How does a small protein hold on to a surface rich in threonine, asparagine and charged side chains? Such groups are comfortable in water, so a binder has to replace the hydrogen bonds it displaces while making use of whatever hydrophobic surface is available. That is the problem posed by this largely helical site on the regulatory protein GemA from Psychrobacter. All structures and binding effects described here come from computation, not experiment.

The target sequence: MTTNTTTVYKNKLKRTIKTGMHALQLDDATYRDMLANVSLRVSGSAKRSIKNMTLAELNAVIDEMRGKGFEARRGKYSGQKDNSVRNKDEQKLGGQSPMLGKIQALWITMHQQGFVKDGSDNALNAFARKLFNKQRKQDDKPLIINLRGADDRELWRLIETLKSWQQREEAKLRHQNLKDKK

The starting design, a 70-residue minibinder: NNLSPADRLTLRMMRDPPGMERSYREAKAKYKSKDLIESFELMMYAARKGDADRFRLAYGLFREAYRASQ

Here is the predicted structure of the unmutated complex.
Amino acid sequence: MTTNTTTVYKNKLKRTIKTGMHALQLDDATYRDMLANVSLRVSGSAKRSIKNMTLAELNAVIDEMRGKGFEARRGKYSGQKDNSVRNKDEQKLGGQSPMLGKIQALWITMHQQGFVKDGSDNALNAFARKLFNKQRKQDDKPLIINLRGADDRELWRLIETLKSWQQREEAKLRHQNLKDKK
Amino acid sequence: NNLSPADRLTLRMMRDPPGMERSYREAKAKYKSKDLIESFELMMYAARKGDADRFRLAYGLFREAYRASQ
């Protein structure tokens, strides 16, 4: 087992970029200009080599190549399970999805702030069922019982939903604090 | 109080997307770990594109790098 998942992921991104360069038949000058333009947009530092690019720059290069017609092996043909980088890295990072961990953390924080009455996992799962199962019924999808059954788009939407709720409640609290001024 | 510093940073990001660039500059000044800085940058990139899959991946890399930097 490698001790540096970031390096493994970065090397995979670099291999994908080399494959994309070949698949798109980019000559060296065109390739170098694309790298410089992409890196300048992402970090403000034009780079003509992938050697010193950041994770965000490498991802942006791959996205640029996809916009030009490059299809990586982990594309939509293979469904979401074929995205081994995405799924592996999530599994390597613990017993739970990083997004699930963030949702649980946000729920606990909002409970500590007094915005959520019941900070338990059971209450969070009930909230998620109420939020997602209406749409799942409309889409003829199996209903969820807990957040482990939610897909990534649902988890992202839940984060946005909780954040919006938290912001509204924080605004109410600020207004109340001004009124009570003690 | 059950939240790690990494989780608190992540929640701040989710609350203030327009402020992410400032948060990134502050993270670069505060954290010496290249892996922390780069994973945070990828989180910002993924959030701006609305890409939950890459955000999740970047967050996992951030948590790993944070633990390693203790």

In the starting model, binder helices 3 and 4 lie against target residues from Thr5 to Lys10 and from Thr54 to Arg66, while helix 1 reaches a more distant part of the target. Each step mutates the parent sequence, meaning the best design so far, and is judged against it.

## Step 1: D7Y and L42H

The predicted effect of D7Y with L42H on affinity is strongly detrimental. Binder position 7 has no steady target contact as either residue. In helix 3, Leu42 rests on the target's Leu55 and Asn59; histidine keeps both and adds a hydrogen bond to Asn59, but the binder sits differently. A polar ring may be a poor neighbor for Leu55, though either mutation could be responsible.

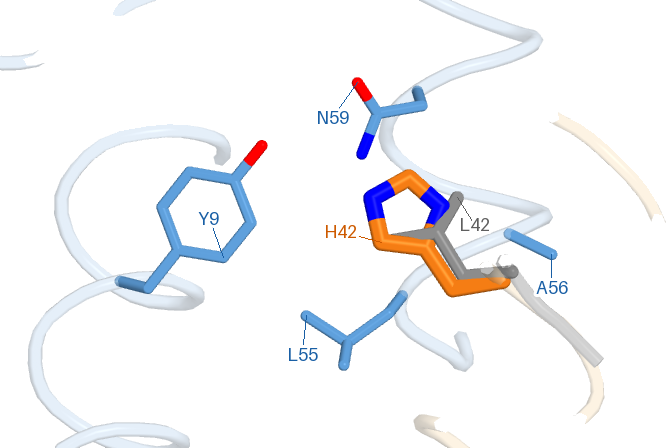
L42H near target Tyr9, Leu55, Ala56 and Asn59, with the old side chain gray, the new one orange and target residues blue. These views use one predicted model apiece and draw its polar contacts as dashes; the text counts only contacts that most of the models share.

## Step 2: T10I and K34Q

What T10I and K34Q do to modelled binding is improve it. In a changed pose, position 10 of binder helix 1 trades the target's Lys102 for Ile145, a natural hydrophobic partner for isoleucine. Binder Lys34 sits near the target's Lys10, whereas the neutral glutamine has no steady contact and presumably relieves the repulsion. The contributions cannot be separated, and both mutations enter the parent sequence.

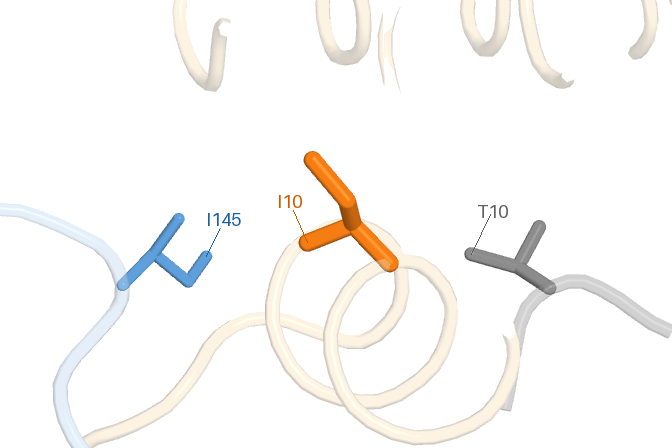
T10I beside target Ile145.

## Step 3: D35L, R56I, L57I and E64N

With D35L, R56I, L57I and E64N, the predicted grip on the target loosens. The binder's Leu35 still touches target Thr6 but cannot make aspartate's hydrogen bond to Asn4, and the shorter Asn64 only grazes target Thr5, which Glu64 hydrogen bonds. Binder Ile57 stays on Tyr9, and position 56 has no steady contact either way. The pose changes, and the lost polar contacts are a plausible cost.

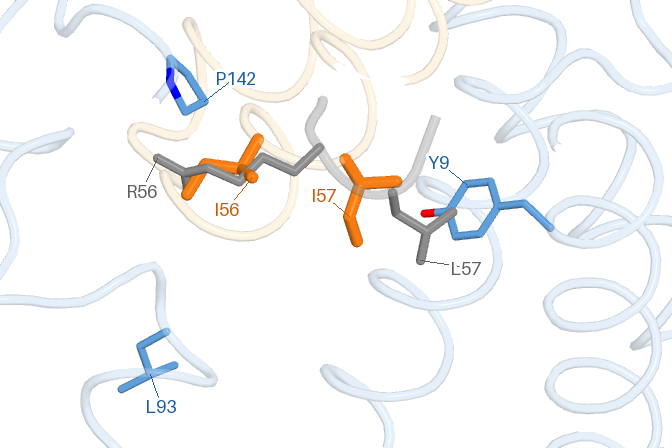
R56I and L57I with target Tyr9, Leu93 and Pro142.

## Step 4: D7G, Y45H, A52Q and L61F

Together, D7G, Y45H, A52Q and L61F are predicted to disfavor binding heavily. No reliable pose emerges, so we can only ask what is disturbed. In the parent, Asp7 and Ala52 touch target Ile145, Tyr45 covers target Asn59 and Ala60 while hydrogen bonding to Asp63, and Leu61 sits on target Thr5 and Tyr9. Histidine may fall short of Asp63, and phenylalanine may crowd Tyr9.

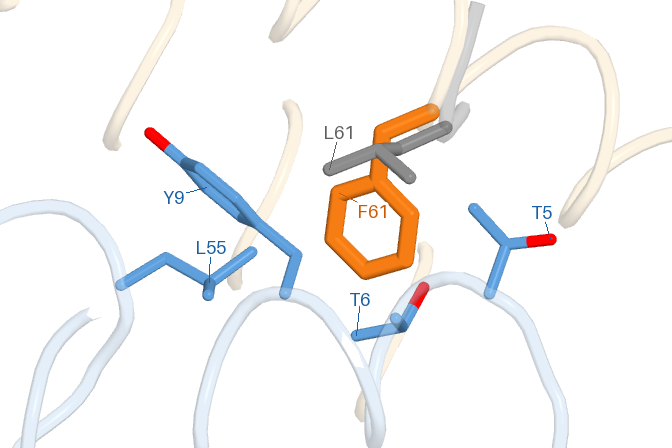
L61F overlaid on the parent's pose, with target Thr5, Thr6, Tyr9 and Leu55.

## Step 5: E41Q and L57M

If E41Q with L57M is tested, it should come out about level with the parent. Despite a different pose, binder Gln41 keeps glutamate's hydrogen bond to target Thr54 and its contact with Ala56, and adds a hydrogen bond to Ser43. Binder Met57 lies on Tyr9 as leucine does. Position 41 seems not to need its charge, but with no clear gain the parent stays.

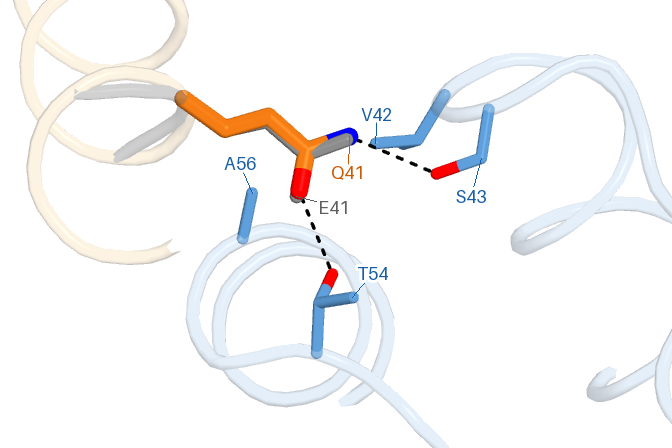
E41Q among target Val42, Ser43, Thr54 and Ala56.

## Step 6: S39T and L61E

For S39T with L61E, the expected effect on affinity is severely detrimental. Binder position 39 only brushes the target, before and after. Glu61 gives up leucine's packing on target Thr5 and Tyr9 for a hydrogen bond to Thr5, contact with Tyr77 and a salt bridge to Lys76. As the pose shifts, binder Asp35 gains a hydrogen bond to Thr6 and Glu64 loses its own to Thr5. The new polar contacts apparently cannot repay the lost packing.

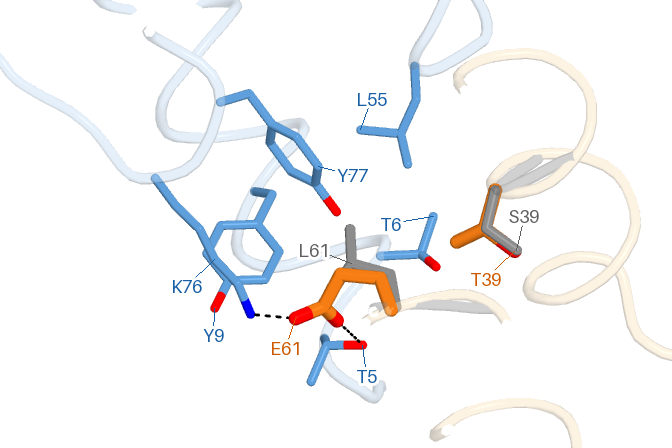
L61E and S39T with target Thr5, Thr6, Tyr9, Leu55, Lys76 and Tyr77.

## Step 7: L3I and L61I

L3I and L61I reduce predicted binding. The binder's Leu3, in a loop, touches target Pro142 and Leu143, but Ile3 has no steady contact in the new pose. Binder Ile61 still meets Thr5 and Tyr9. The loop contact may matter, or isoleucine, which branches close to the backbone, may suit helix 4 less well.

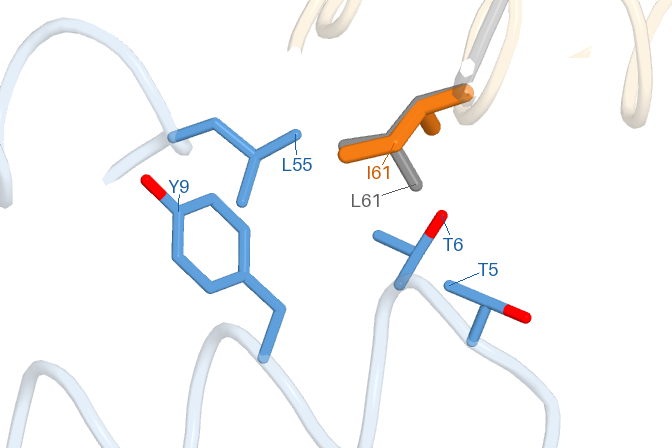
L61I with target Thr5, Thr6, Tyr9 and Leu55.

## Step 8: E38S, E41L, R54K and L61F

The computed grip of the E38S, E41L, R54K and L61F variant loosens sharply, leaving no trustworthy pose. The parent's Glu38 forms a salt bridge with target Lys10 and a hydrogen bond to the Leu55 backbone, both probably beyond serine's reach. Leu41 has no side-chain group to hydrogen bond with Thr54. The parent's Arg54 links target Asn59 and Asp63, which lysine may manage less well, and Phe61 again adds bulk by Tyr9.

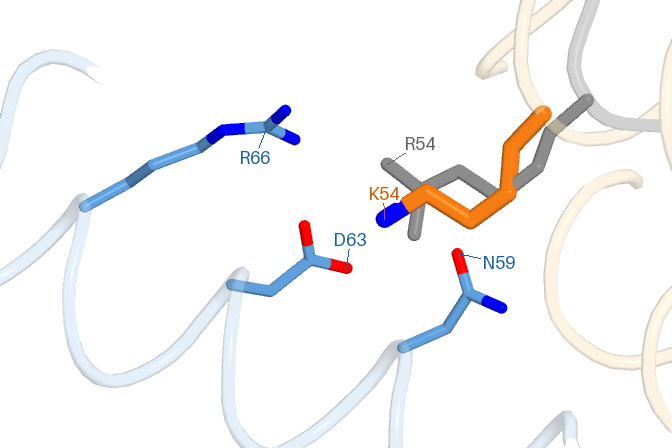
R54K overlaid on the parent's pose, with target Asn59, Asp63 and Arg66.

## Step 9: D35Y, L42F, Y45N and L61V

Within the binding region, D35Y, L42F, Y45N and L61V strongly disfavor binding in the prediction. Again there is no dependable pose. The mutations remove the binder side chains that hydrogen bond to target Asn4 and Asp63, and put a larger residue against Leu55 and a smaller one against Tyr9. Any of these could spoil the fit.

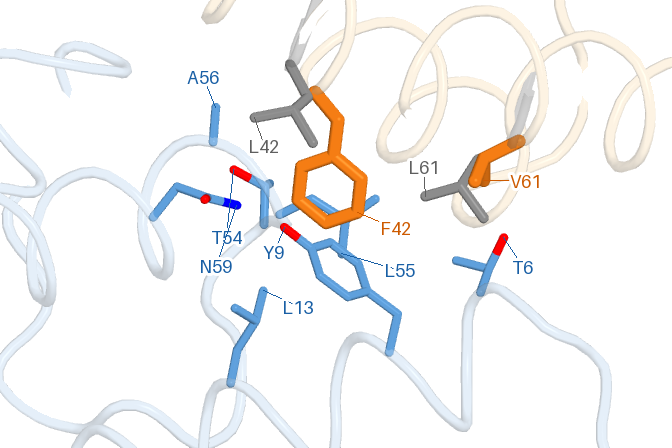
L42F and L61V overlaid on the parent's pose, near target Thr6, Tyr9, Leu55 and Asn59.

## Step 10: P17L, S23A, F40L and R63K

A variant carrying P17L, S23A, F40L and R63K should come out ahead of the parent, according to the prediction. None of these binder positions has a steady target contact before or after, so contacts do not explain the gain. Leucine and alanine favor helices more than proline and serine do, and may steady helix 2. The pose shifts, and all four mutations join the parent sequence.

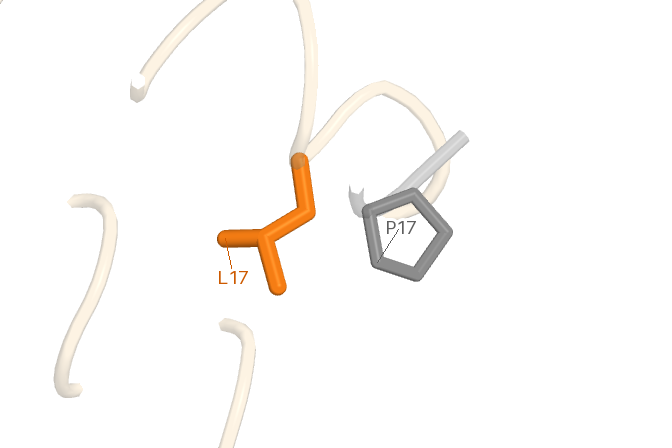
P17L, with no target residue close enough to draw.

## Step 11: E38L, L42S, R54Q and E64N

The modelled effect of E38L, L42S, R54Q and E64N on affinity is very detrimental, and no credible pose remains. Binder Leu38 and Gln54 lack the charges that pair with target Lys10 and Asp63. Ser42 offers little to replace leucine's packing on target Leu55, Ala56 and Asn59, and Asn64 may not reach Thr5.

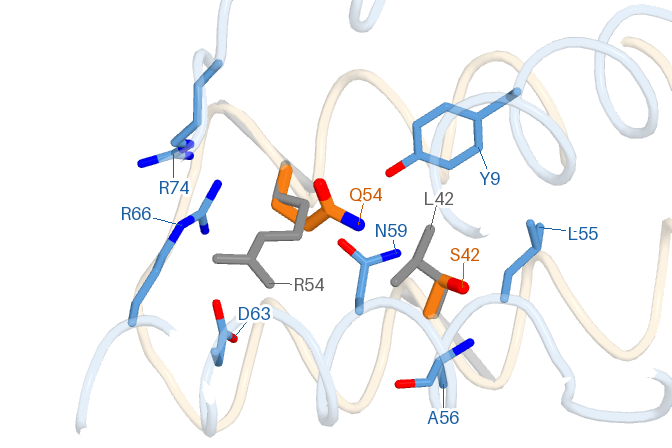
R54Q and L42S overlaid on the parent's pose, near target Leu55, Ala56, Asn59, Asp63 and Arg66.

## Step 12: L57I and L61P

What L57I and L61P are expected to do to binding is weaken it. The parent's Leu57 now touches target Tyr9 and Ser78, and isoleucine keeps only Tyr9. Binder Pro61 leaves Thr5 and Tyr9 and just grazes Thr6. In the shifted pose, binder Asp35 and Glu38 lose packing on Thr6 and Leu55, and Glu64 loses its hydrogen bond to Thr5, which would fit proline distorting helix 4.

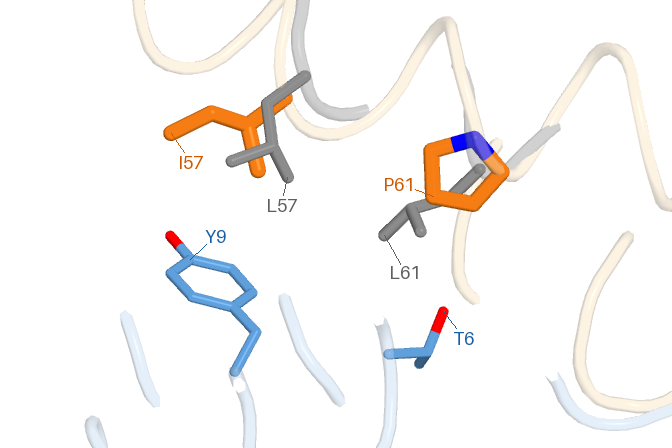
L57I and L61P beside target Thr6 and Tyr9.

## Step 13: S39T, E41D, L42N and L57Y

With S39T, E41D, L42N and L57Y, the modelled grip slackens. Binder Thr39 remains marginal, and the shorter Asp41 loses the hydrogen bond to target Thr54. Binder Asn42 keeps Leu55 and hydrogen bonds to Asn59 but loses Ala56, while Tyr57 keeps Tyr9 without Ser78. The shift also moves binder Asp35 from target Asn4 and Thr6 to Met1 and Thr2. As in step 1, a polar residue at 42 adds a hydrogen bond without the variant benefiting.

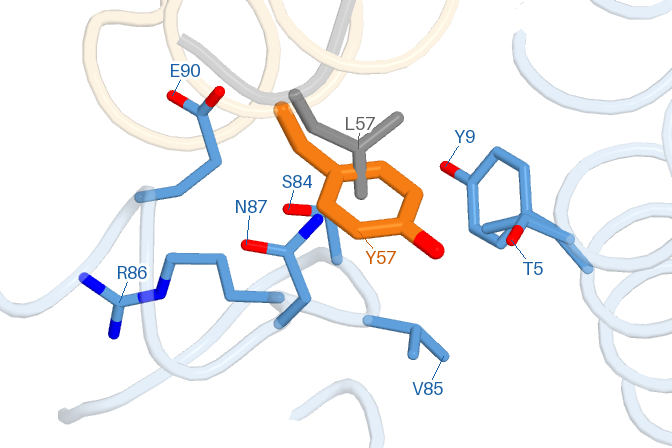
L57Y with target Thr5, Tyr9 and the stretch from Ser84 to Asn87.

## Step 14: D35E, L57M, K63E and R67A

D35E, L57M, K63E and R67A are computed to disfavor binding. Binder Glu35 preserves the contacts with target Asn4 and Thr6, Met57 holds Tyr9 but not Ser78, and binder positions 63 and 67 have no steady contact before or after. The pose shifts, yet the contacts explain little, especially as the step 5 variant tolerates Met57.

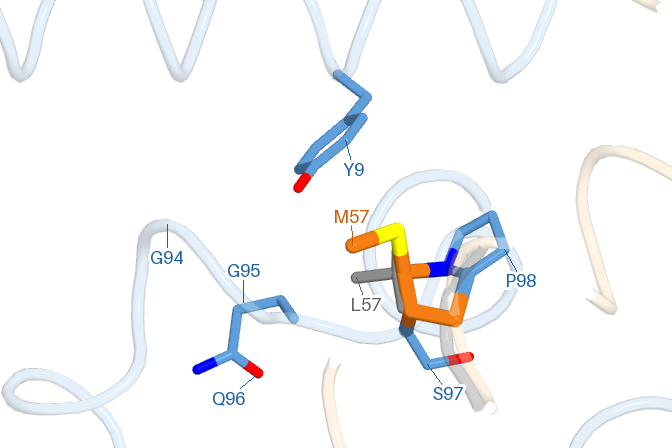
L57M with target Tyr9 and the stretch from Gly94 to Pro98.

## Step 15: E38S and Y45W

If E38S with Y45W is tested, it is predicted to fall behind the parent. Binder Ser38 still touches target Leu55 but loses both the hydrogen bond to its backbone and the Lys10 salt bridge. In a shifted pose, binder Trp45 spreads over target Ala56, Asn59, Ala60 and Asp63 without tyrosine's hydrogen bond to Asp63. Broader packing does not appear to offset these losses.

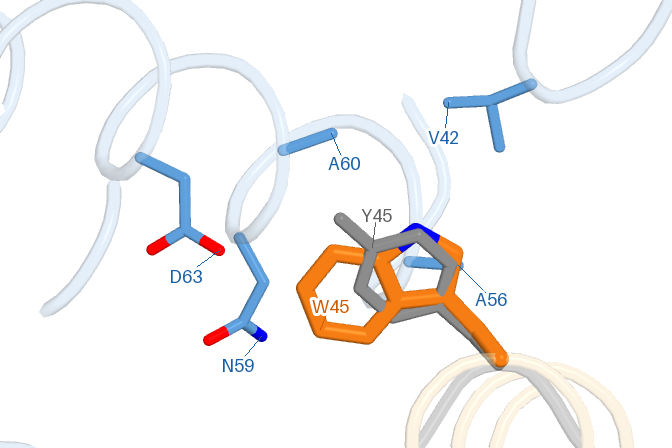
Y45W against target Val42, Ala56, Asn59, Ala60 and Asp63.

## What this target wants

The best design comes from step 10 and carries T10I, K34Q, P17L, S23A, F40L and R63K. It is predicted to bind far better than the start, with a confidently modelled interface.

The final sequence: NNLSPADRLILRMMRDLPGMERAYREAKAKYKSQDLIESLELMMYAARKGDADRFRLAYGLFKEAYRASQ

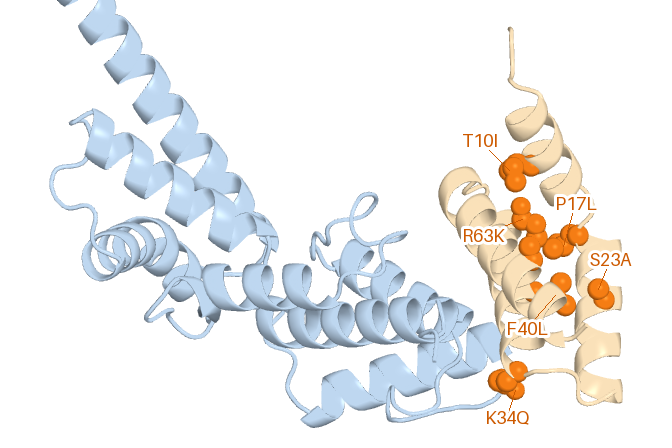
The final complex, with the target pale blue, the binder pale orange and side chains that differ from the start as orange spheres.

Because every step combines mutations, preferences at single positions are inferences. The predictions favor a hydrophobic center on binder helices 3 and 4: Leu42 against target Leu55, Ala56 and Asn59, and Leu57 and Leu61 against Tyr9. Every variant that replaces Leu42 or Leu61 fares worse, while position 57 can accept methionine.

Around that center, they favor polar side chains with the right reach. Binder Glu38 pairs with target Lys10 and the Leu55 backbone, Arg54 and Tyr45 meet Asn59 and Asp63, Asp35 meets Asn4, Glu64 meets Thr5, and Glu41 or Gln41 meets Thr54. Helix-friendly residues away from the interface may also help. The models argue against a positive charge near target Lys10, shortening the polar side chains, and trading a well-packed leucine for an extra hydrogen bond.